An antibody that is to bind the copper chaperone PCu(A)C from Halieaceae has to cope with mixed chemistry. At the site considered here, strands and loops set methionines, leucines and valines among histidines, arginines and glutamates, so a binder must cover nonpolar surface without stranding polar groups away from water. None of these binders was made or tested, and all structures and binding effects are predictions.

The target, possibly a single domain of the protein: MFSRILTFAGAMMLAPALVAESSGVSIENAWVRALPPVQQTTAAYLTLRNSGDAPAKVVGATVAGAGKVEIHTSREVDGLVRMEQLTTLEVAPQGTYALAPGGTHLMLFELEAMPQPGETRALCIEFASVDNVCVEAEVRKGAPTQADHHHHH

The starting antibody Fv: VH: EVQLVESGGGLVQPGRSLTLSCGASGFTFSDYDMHWVRQAPGKGLEWVSGIWYDGRYTGYADSVKGRFIISRDNAKNSLYLHMRSLTAEDTALYYCAKIAQGRLLLSDVIDYWGQGTLVTVSS VL: QSVLTQPPSVSAAPGQKVAISCSGSTSDFDDFGVSWYQQFPGTAPKLLLYDNNKRPSGIPDRFSGSKSGTSATLGITGLQTGDEAVYFCSTGFWPFPIILFGGGTKLTVL

Modelled complex:
Amino acid sequence: MFSRILTFAGAMMLAPALVAESSGVSIENAWVRALPPVQQTTAAYLTLRNSGDAPAKVVGATVAGAGKVEIHTSREVDGLVRMEQLTTLEVAPQGTYALAPGGTHLMLFELEAMPQPGETRALCIEFASVDNVCVEAEVRKGAPTQADHHHHH
Amino acid sequence: EVQLVESGGGLVQPGRSLTLSCGASGFTFSDYDMHWVRQAPGKGLEWVSGIWYDGRYTGYADSVKGRFIISRDNAKNSLYLHMRSLTAEDTALYYCAKIAQGRLLLSDVIDYWGQGTLVTVSS
Amino acid sequence: QSVLTQPPSVSAAPGQKVAISCSGSTSDFDDFGVSWYQQFPGTAPKLLLYDNNKRPSGIPDRFSGSKSGTSATLGITGLQTGDEAVYFCSTGFWPFPIILFGGGTKLTVL
């Protein structure tokens, strides 16, 4: 009888935490915006944390189900809002960089289908000098609350 | 003075194509996103399509996606709507619409409308 | 065809007040502002309110707006016969070039 299966509990559950943090860089609170289903473009948001002693240079990103991902930022010049594509983005040592609505964000183009709330999408950030970091980004219609993510580490 | 002047409307048979134009003046056209909005006789407003100030990205209503193409020529201060495979449901007054700017966290706002150009699709 | 729902008509006497509702889904209102447009017969629409409650120059303060949850409201006080028009709510999804309109509400001033 296999009632002795209790020995499998616990030890293997620590591995996921090591996958989420590579080379001192981690992704927090990643999410993809659900827009009306007919649209083939949306955005993704996240916070980058650099726990290392050197700057971390982002050179690209991928999101499952998107044919192309670009880093864009918004700024106001003389009362006009401008969208600009960034080819790179730098996270200071021991610092964070937020990609949030109204600021810097990932633009997701050529969607296979508009993702629906409750789904997830694999999201990876590509770095110049360190390994890529990947997470499962939740799909939402609006920004997640901070309390929902901090309680469950 | 901001002016938006639509043209190119008329009577067309179902299944035909038509191109609408909007000439813009009184502002720096290449600074602003532009949209087409239509209104069938006696009906409400229906968004048709939008385009970024630099023309890189476009959006379409479900009712027109695959049949209509929005474009702009910033050197000519002109916005276009190429309409293919027209049906009676496309009969409407078509407005050219200018977006206000300066709102990073808020929705697009139409601050100026043209007077519209009428498209009638009938056999 | 719109995901924003408005009553088809409202009415009140001169000097009274009205509220015109605009109902949407959570996604329509959480991150995005609501605009209102006024349209008189035979004319193009005109911007009345933006960013939920802000008035462009020239719009009197008897026009007001609010947004709460899945609903936005246009309020008009001190009704005048010149306010008789169709009122449309709208939201966009900036930076995406996509706009939604409500079906419109005809205001009659009796």

Numbering runs sequentially along each chain. Binder residues are marked VH or VL, and unmarked residues belong to the target.

At the start, VH D31 and VL D31 formed salt bridges with target R82 and R33, respectively. Between them, the second VH loop (CDR-H2) and third VL loop (CDR-L3) met around M83 and M107. Each variant was built on the best design so far.

## VH D31W and VL I98S

Predicted binding placed the variant with VH D31W and VL I98S far below the starting design. VH D31 had held R82 through a salt bridge and a backbone hydrogen bond while touching L80, and VL I98 had rested against Q39. The variant could not be placed reliably on the target. Tryptophan cannot replace a negative charge, and serine offers little nonpolar surface, so either swap could have been responsible. Both were dropped.

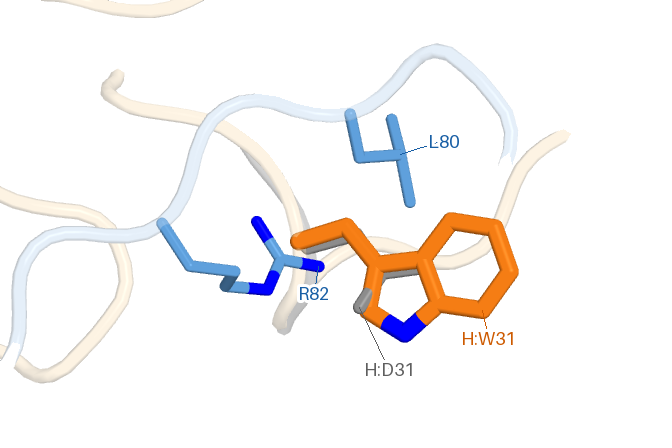
VH D31W near target L80 and R82, with the variant overlaid on the earlier pose, the old side chain gray, the new one orange and target residues blue. These views use one predicted model apiece and draw its polar contacts as dashes; the discussion ignores those that don't recur across predictions.

## VH W52V

With VH W52V swapped in, the binder was predicted to bind about as well as before. The tryptophan had covered H72, M83 and M107, whereas valine made no lasting contact. VH Y57 picked up M83 as VL W94 lost it, so rearrangement may have offset the missing ring. The tryptophan stayed.

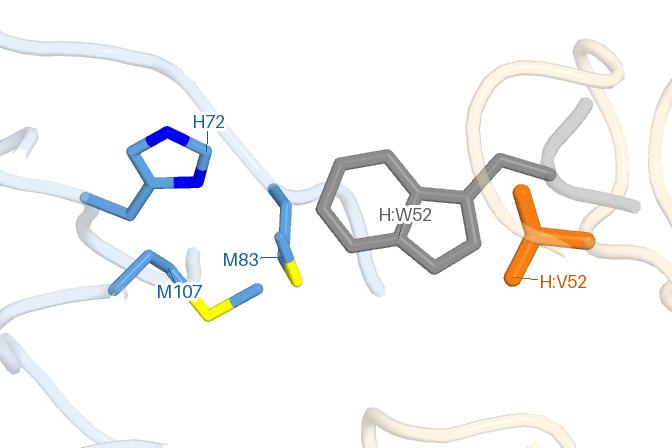
VH W52V beside target H72, M83 and M107.

## VL F96G

The VL F96G variant's modelled grip was looser than before. The phenylalanine had lain against L35, T41, T42, A43 and M107, and the glycine variant yielded no dependable pose. Removing the side chain altogether probably left this patch uncovered and made the loop more flexible. The swap was discarded.

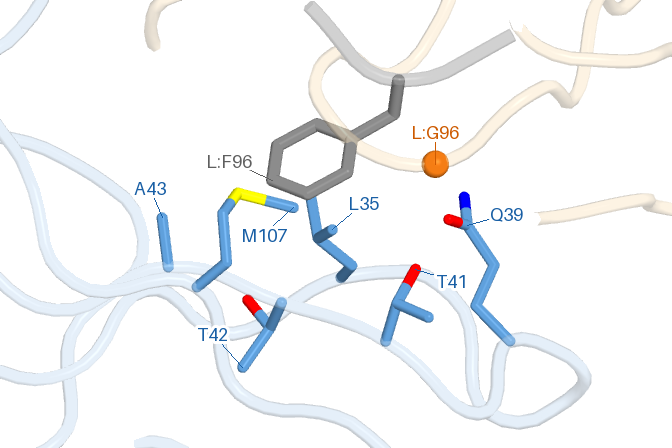
VL F96G among target L35, T41, T42, A43 and M107.

## VL I98E

In the presence of VL I98E, predicted binding appeared greatly diminished. The isoleucine had leaned on Q39, but where the glutamate would sit remained uncertain. A carboxylate is costly to withdraw from water without a compensating partner, which may explain the loss. The starting design remained the best so far.

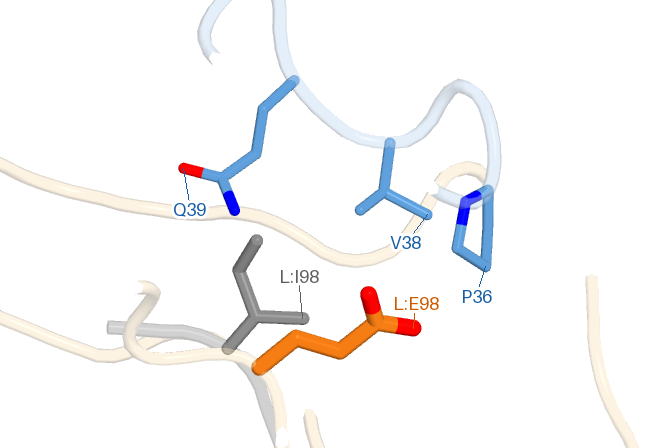
VL I98E near target P36, V38 and Q39.

## VH G59N, L104G and L105A

Set against the starting design, the combination of VH G59N, L104G and L105A was computed to bind worse. VH G59 had grazed Q39, and asparagine added only a faint touch on T41. VH position 104 had no steady contact either way, while VH A105 lost the leucine's marginal contact with target G102. VL W94 also came away from M83. No single swap could be blamed, and none was kept.

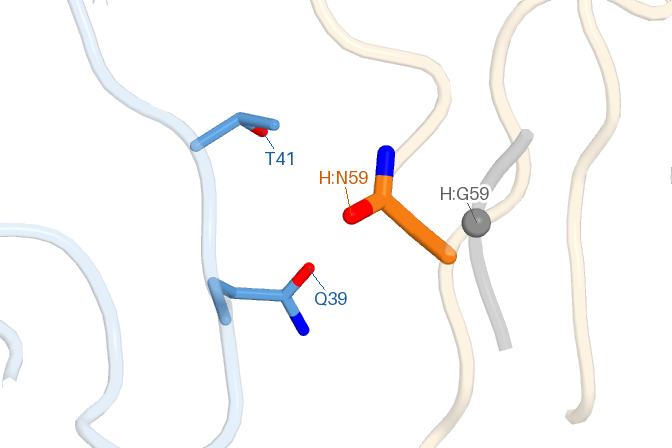
VH G59N beside target Q39 and T41.

## VH Y53W, VH Q101L and VL F96V

For the variant with VH Y53W, VH Q101L and VL F96V, predicted affinity improved. VH W53 kept R82 and traded the tyrosine's hydrogen bond to the M83 backbone for packing against that residue. VH L101 met L80 as the glutamine had, now with a matching nonpolar side chain, although VH D31 and VH Y32 lost L80.

VL V96 retained L35, T41 and T42, while A43 and M107 passed to VL P95, and VL W94 reached H105. The smaller side chain may have let its neighbours settle closer, but the credit could not be divided among the swaps. All three were carried forward.

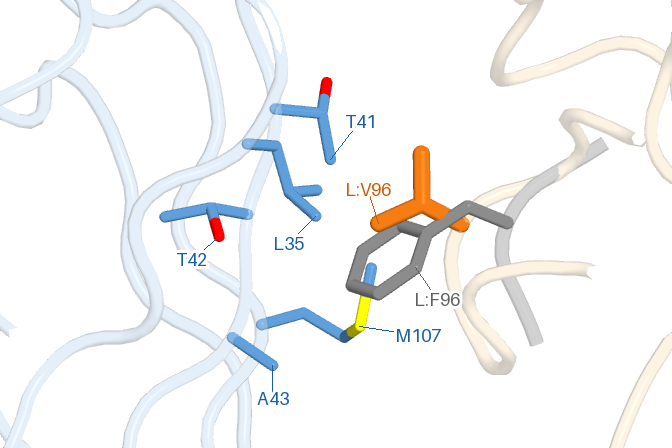
VL F96V among target L35, T41, T42, A43 and M107.

## VH W52I

The prediction for VH W52I put it below the best design so far, and it was dropped. The tryptophan now spanned H72, M83, M107 and F109. Isoleucine reached only M83, which VL W94 again lost. Since valine had been tolerated earlier, the value of the broad ring may have depended on the surrounding residues.

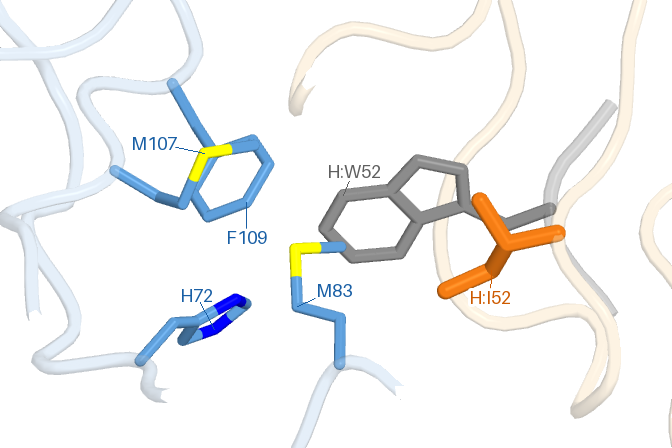
VH W52I facing target H72, M83, M107 and F109.

## VH Y57H, VH R103M and VL S27K

Swapping in VH Y57H, VH R103M and VL S27K gave a weaker predicted binder. VH H57 still lay against F109 and VL K27 against K141, while VH M103 lost the arginine's light touch on V81. Placing lysine beside lysine could have been unfavorable, as could offering F109 a more polar ring, but the contacts did not settle the cause. All three were set aside.

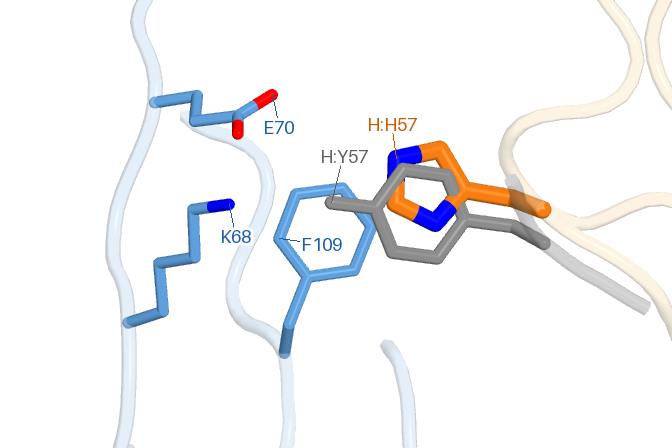
VH Y57H near target K68, E70 and F109.

## VH G102K

The VH G102K variant's grip was predicted to be tighter, and the swap was kept. In this CDR-H3 position, glycine had only brushed V81, and lysine only brushed G79. Elsewhere, VL V96 lost T42. These contacts did not explain the gain, though replacing glycine may have restrained the loop.

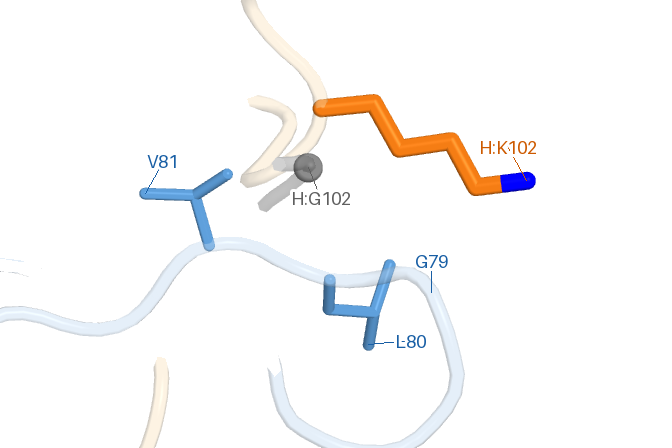
VH G102K beside target G79, L80 and V81.

## VH Y57I

With VH Y57I present, computed binding appeared essentially unaffected. The tyrosine had touched F109 and hydrogen-bonded to K68. Isoleucine kept F109, gave up the hydrogen bond and added packing against T41, in what seemed an even exchange. The best design so far was unchanged.

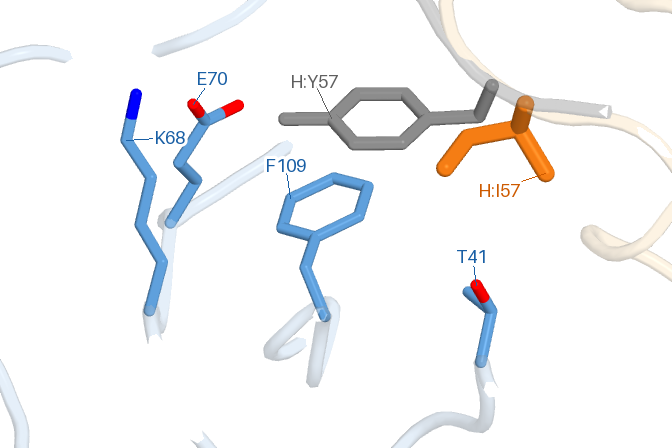
VH Y57I among target T41, K68, E70 and F109.

## VH D54N and Y57I

Compared with the best design so far, VH D54N together with VH Y57I was predicted to bind better. The isoleucine again exchanged K68 for T41, and VH position 54 made no steady target contact as either residue. However, VH R56 now lay against F109, and VH L101 formed a backbone-to-backbone hydrogen bond with V81.

Because VH Y57I alone had been neutral, the comparison pointed to VH D54N, at least alongside the isoleucine. Removing its negative charge may have freed the nearby arginine to move. Both swaps were carried forward.

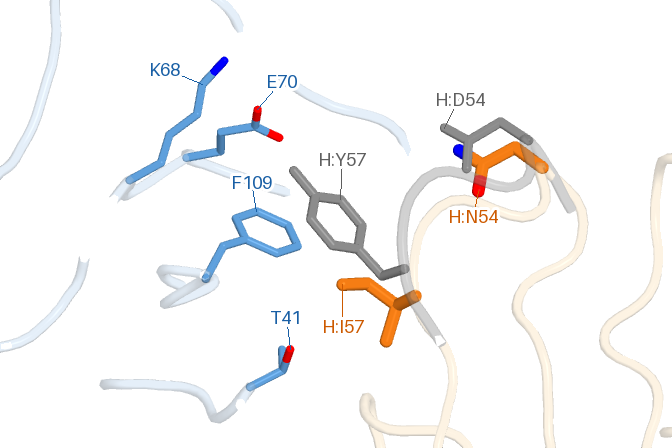
VH Y57I and VH D54N with target T41, K68, E70 and F109.

## VL W94F

Modelled binding placed VL W94F below the best design so far. The tryptophan had fitted against target M83, G102 and H105, whereas phenylalanine merely skimmed S74 and M83. Being aromatic was apparently not enough without the reach of the larger indole, and the tryptophan was retained.

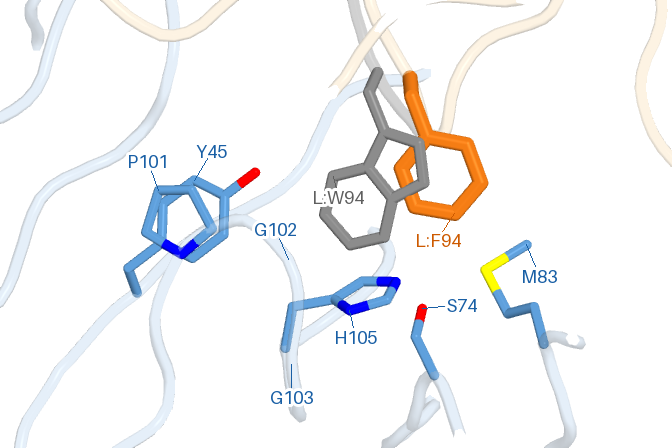
VL W94F near target S74, M83, G102 and H105.

## VL S27W

Once VL S27W was swapped in, the binder's expected strength ended up about where it had been. Serine had touched K141, and tryptophan extended to L35 and P36 as well. VL T26 gained a backbone hydrogen bond to K141, and VL I98 reached P36. A wider footprint thus brought no clear predicted benefit, and the serine stayed.

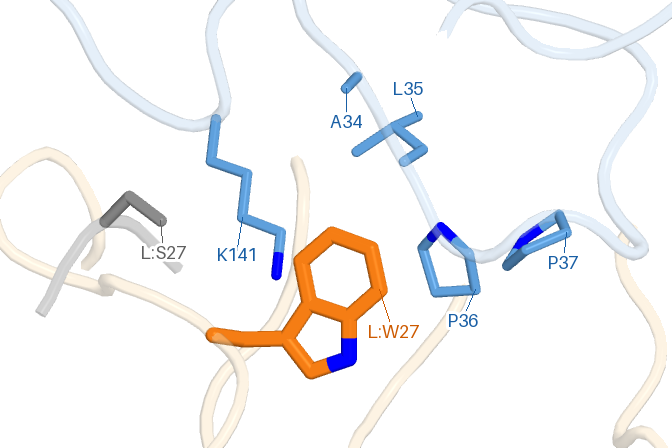
VL S27W near target L35, P36 and K141, with the old binder overlaid on the new pose.

## VL F32L

The VL F32L variant's computed hold on the target was firmer than before. Phenylalanine had rested against R33, which leucine scarcely reached. VL V96 regained T42, while VH L106 lost P101. The smaller residue may have let the light chain seat differently, although its own contacts did not account for the gain. The swap was kept.

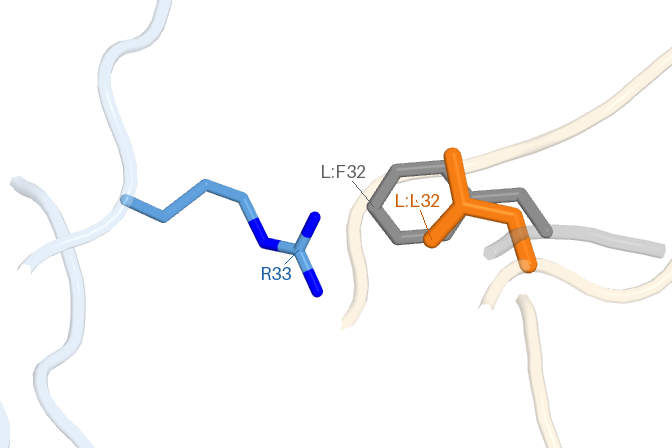
VL F32L beside target R33.

## VH L104P

With VH L104P in place, predicted binding appeared enhanced. Leucine had only grazed V81, and proline made no steady contact itself. Around it, however, VH R103 and VH L105 closed onto V81, and VH L106 recovered P101. Proline restricts the backbone, so it plausibly favored a CDR-H3 shape that presented these neighbours to the target. It was carried forward.

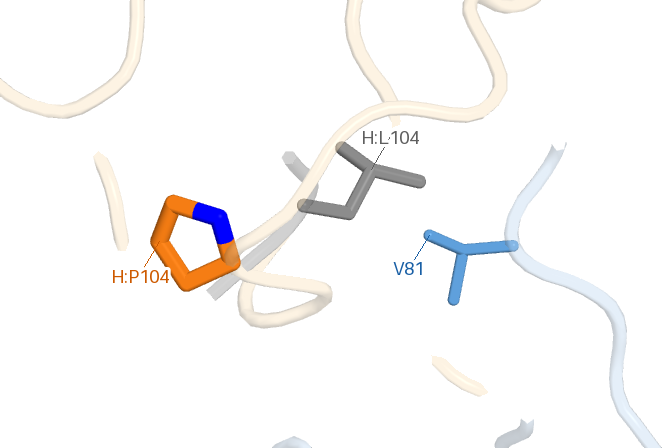
VH L104P near target V81.

## VH R56Y

Relative to the best design so far, VH R56Y came out worse in predicted binding. The arginine had formed a salt bridge with E70 and lain against F109, despite sitting close to the positive K68. Tyrosine held no lasting contact, suggesting that the arginine's attractions had outweighed that repulsion. The arginine stayed.

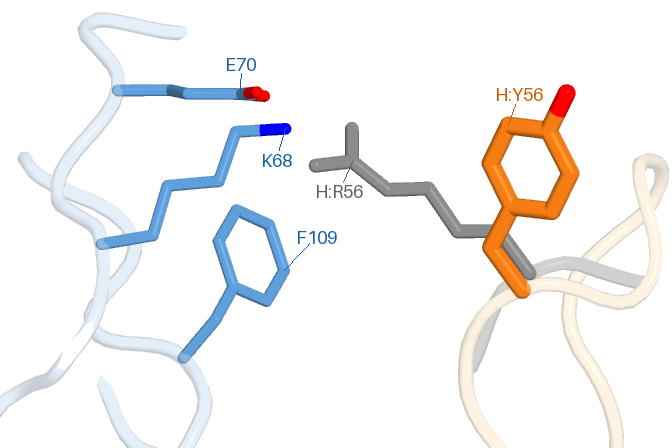
VH R56Y near target K68, E70 and F109.

## VL D31V

For the VL D31V variant, predicted affinity declined sharply. The aspartate had paired with R33 and touched P101, and valine kept neither interaction. A short nonpolar side chain cannot balance an arginine's charge, so the lost salt bridge was the likely cause. The swap was discarded.

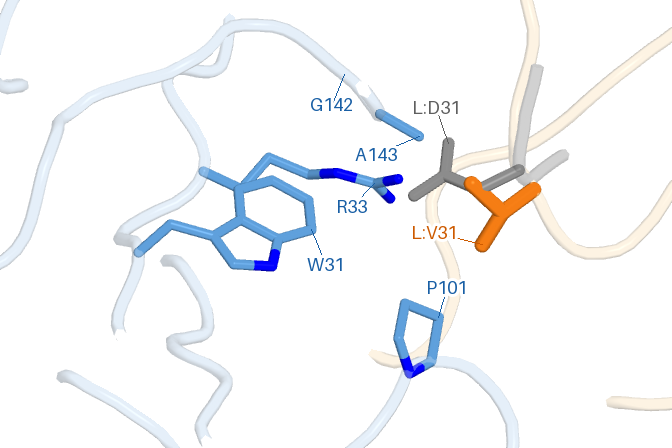
VL D31V near target W31, R33 and P101.

## What this target wants

The best design overall was the one obtained with VH L104P, and it was predicted to bind far better than the start. It carried VH Y53W, D54N, Y57I, Q101L, G102K and L104P, together with VL F32L and F96V.

Its sequence: VH: EVQLVESGGGLVQPGRSLTLSCGASGFTFSDYDMHWVRQAPGKGLEWVSGIWWNGRITGYADSVKGRFIISRDNAKNSLYLHMRSLTAEDTALYYCAKIALKRPLLSDVIDYWGQGTLVTVSS VL: QSVLTQPPSVSAAPGQKVAISCSGSTSDFDDLGVSWYQQFPGTAPKLLLYDNNKRPSGIPDRFSGSKSGTSATLGITGLQTGDEAVYFCSTGFWPVPIILFGGGTKLTVL

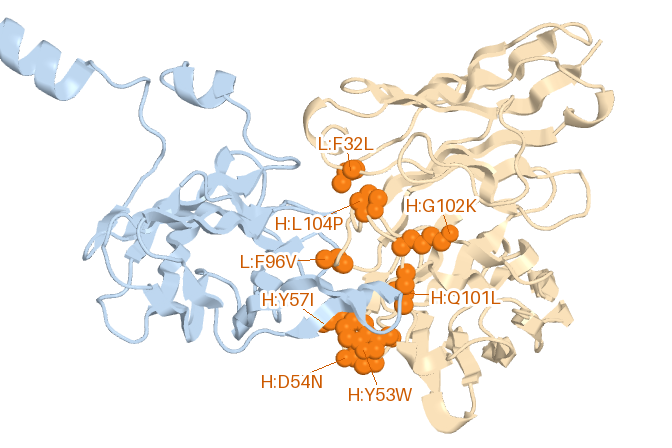
The final complex, with the target pale blue, the binder pale orange and side chains that differ from the start as orange spheres.

The predictions favored a nonpolar center flanked by matched charges. At the center, VH W52 and VL W94 spread large rings over the surface around M83, joined by VH W53 and VL P95. Nonpolar side chains at VL 96 and 98 suited the stretch from L35 to T42, with valine sufficient at VL 96 in the combination tried. On the flanks, the favored partners were an acid at VL 31 for R33 and an arginine at VH 56 for E70. VH D31 also kept its salt bridge with R82, though it was never changed alone.

The predictions also favored several residues with little direct contact: proline at VH 104, lysine at VH 102, leucine at VL 32, and asparagine at VH 54 alongside VH I57. They argued against removing the charge at VL 31 or VH 56, placing glutamate at VL 98, stripping VL 96 to glycine, or shrinking VL W94. Shrinking VH W52 was tolerated only in the starting design, and extra bulk at VL 27 added contacts without improving predicted binding.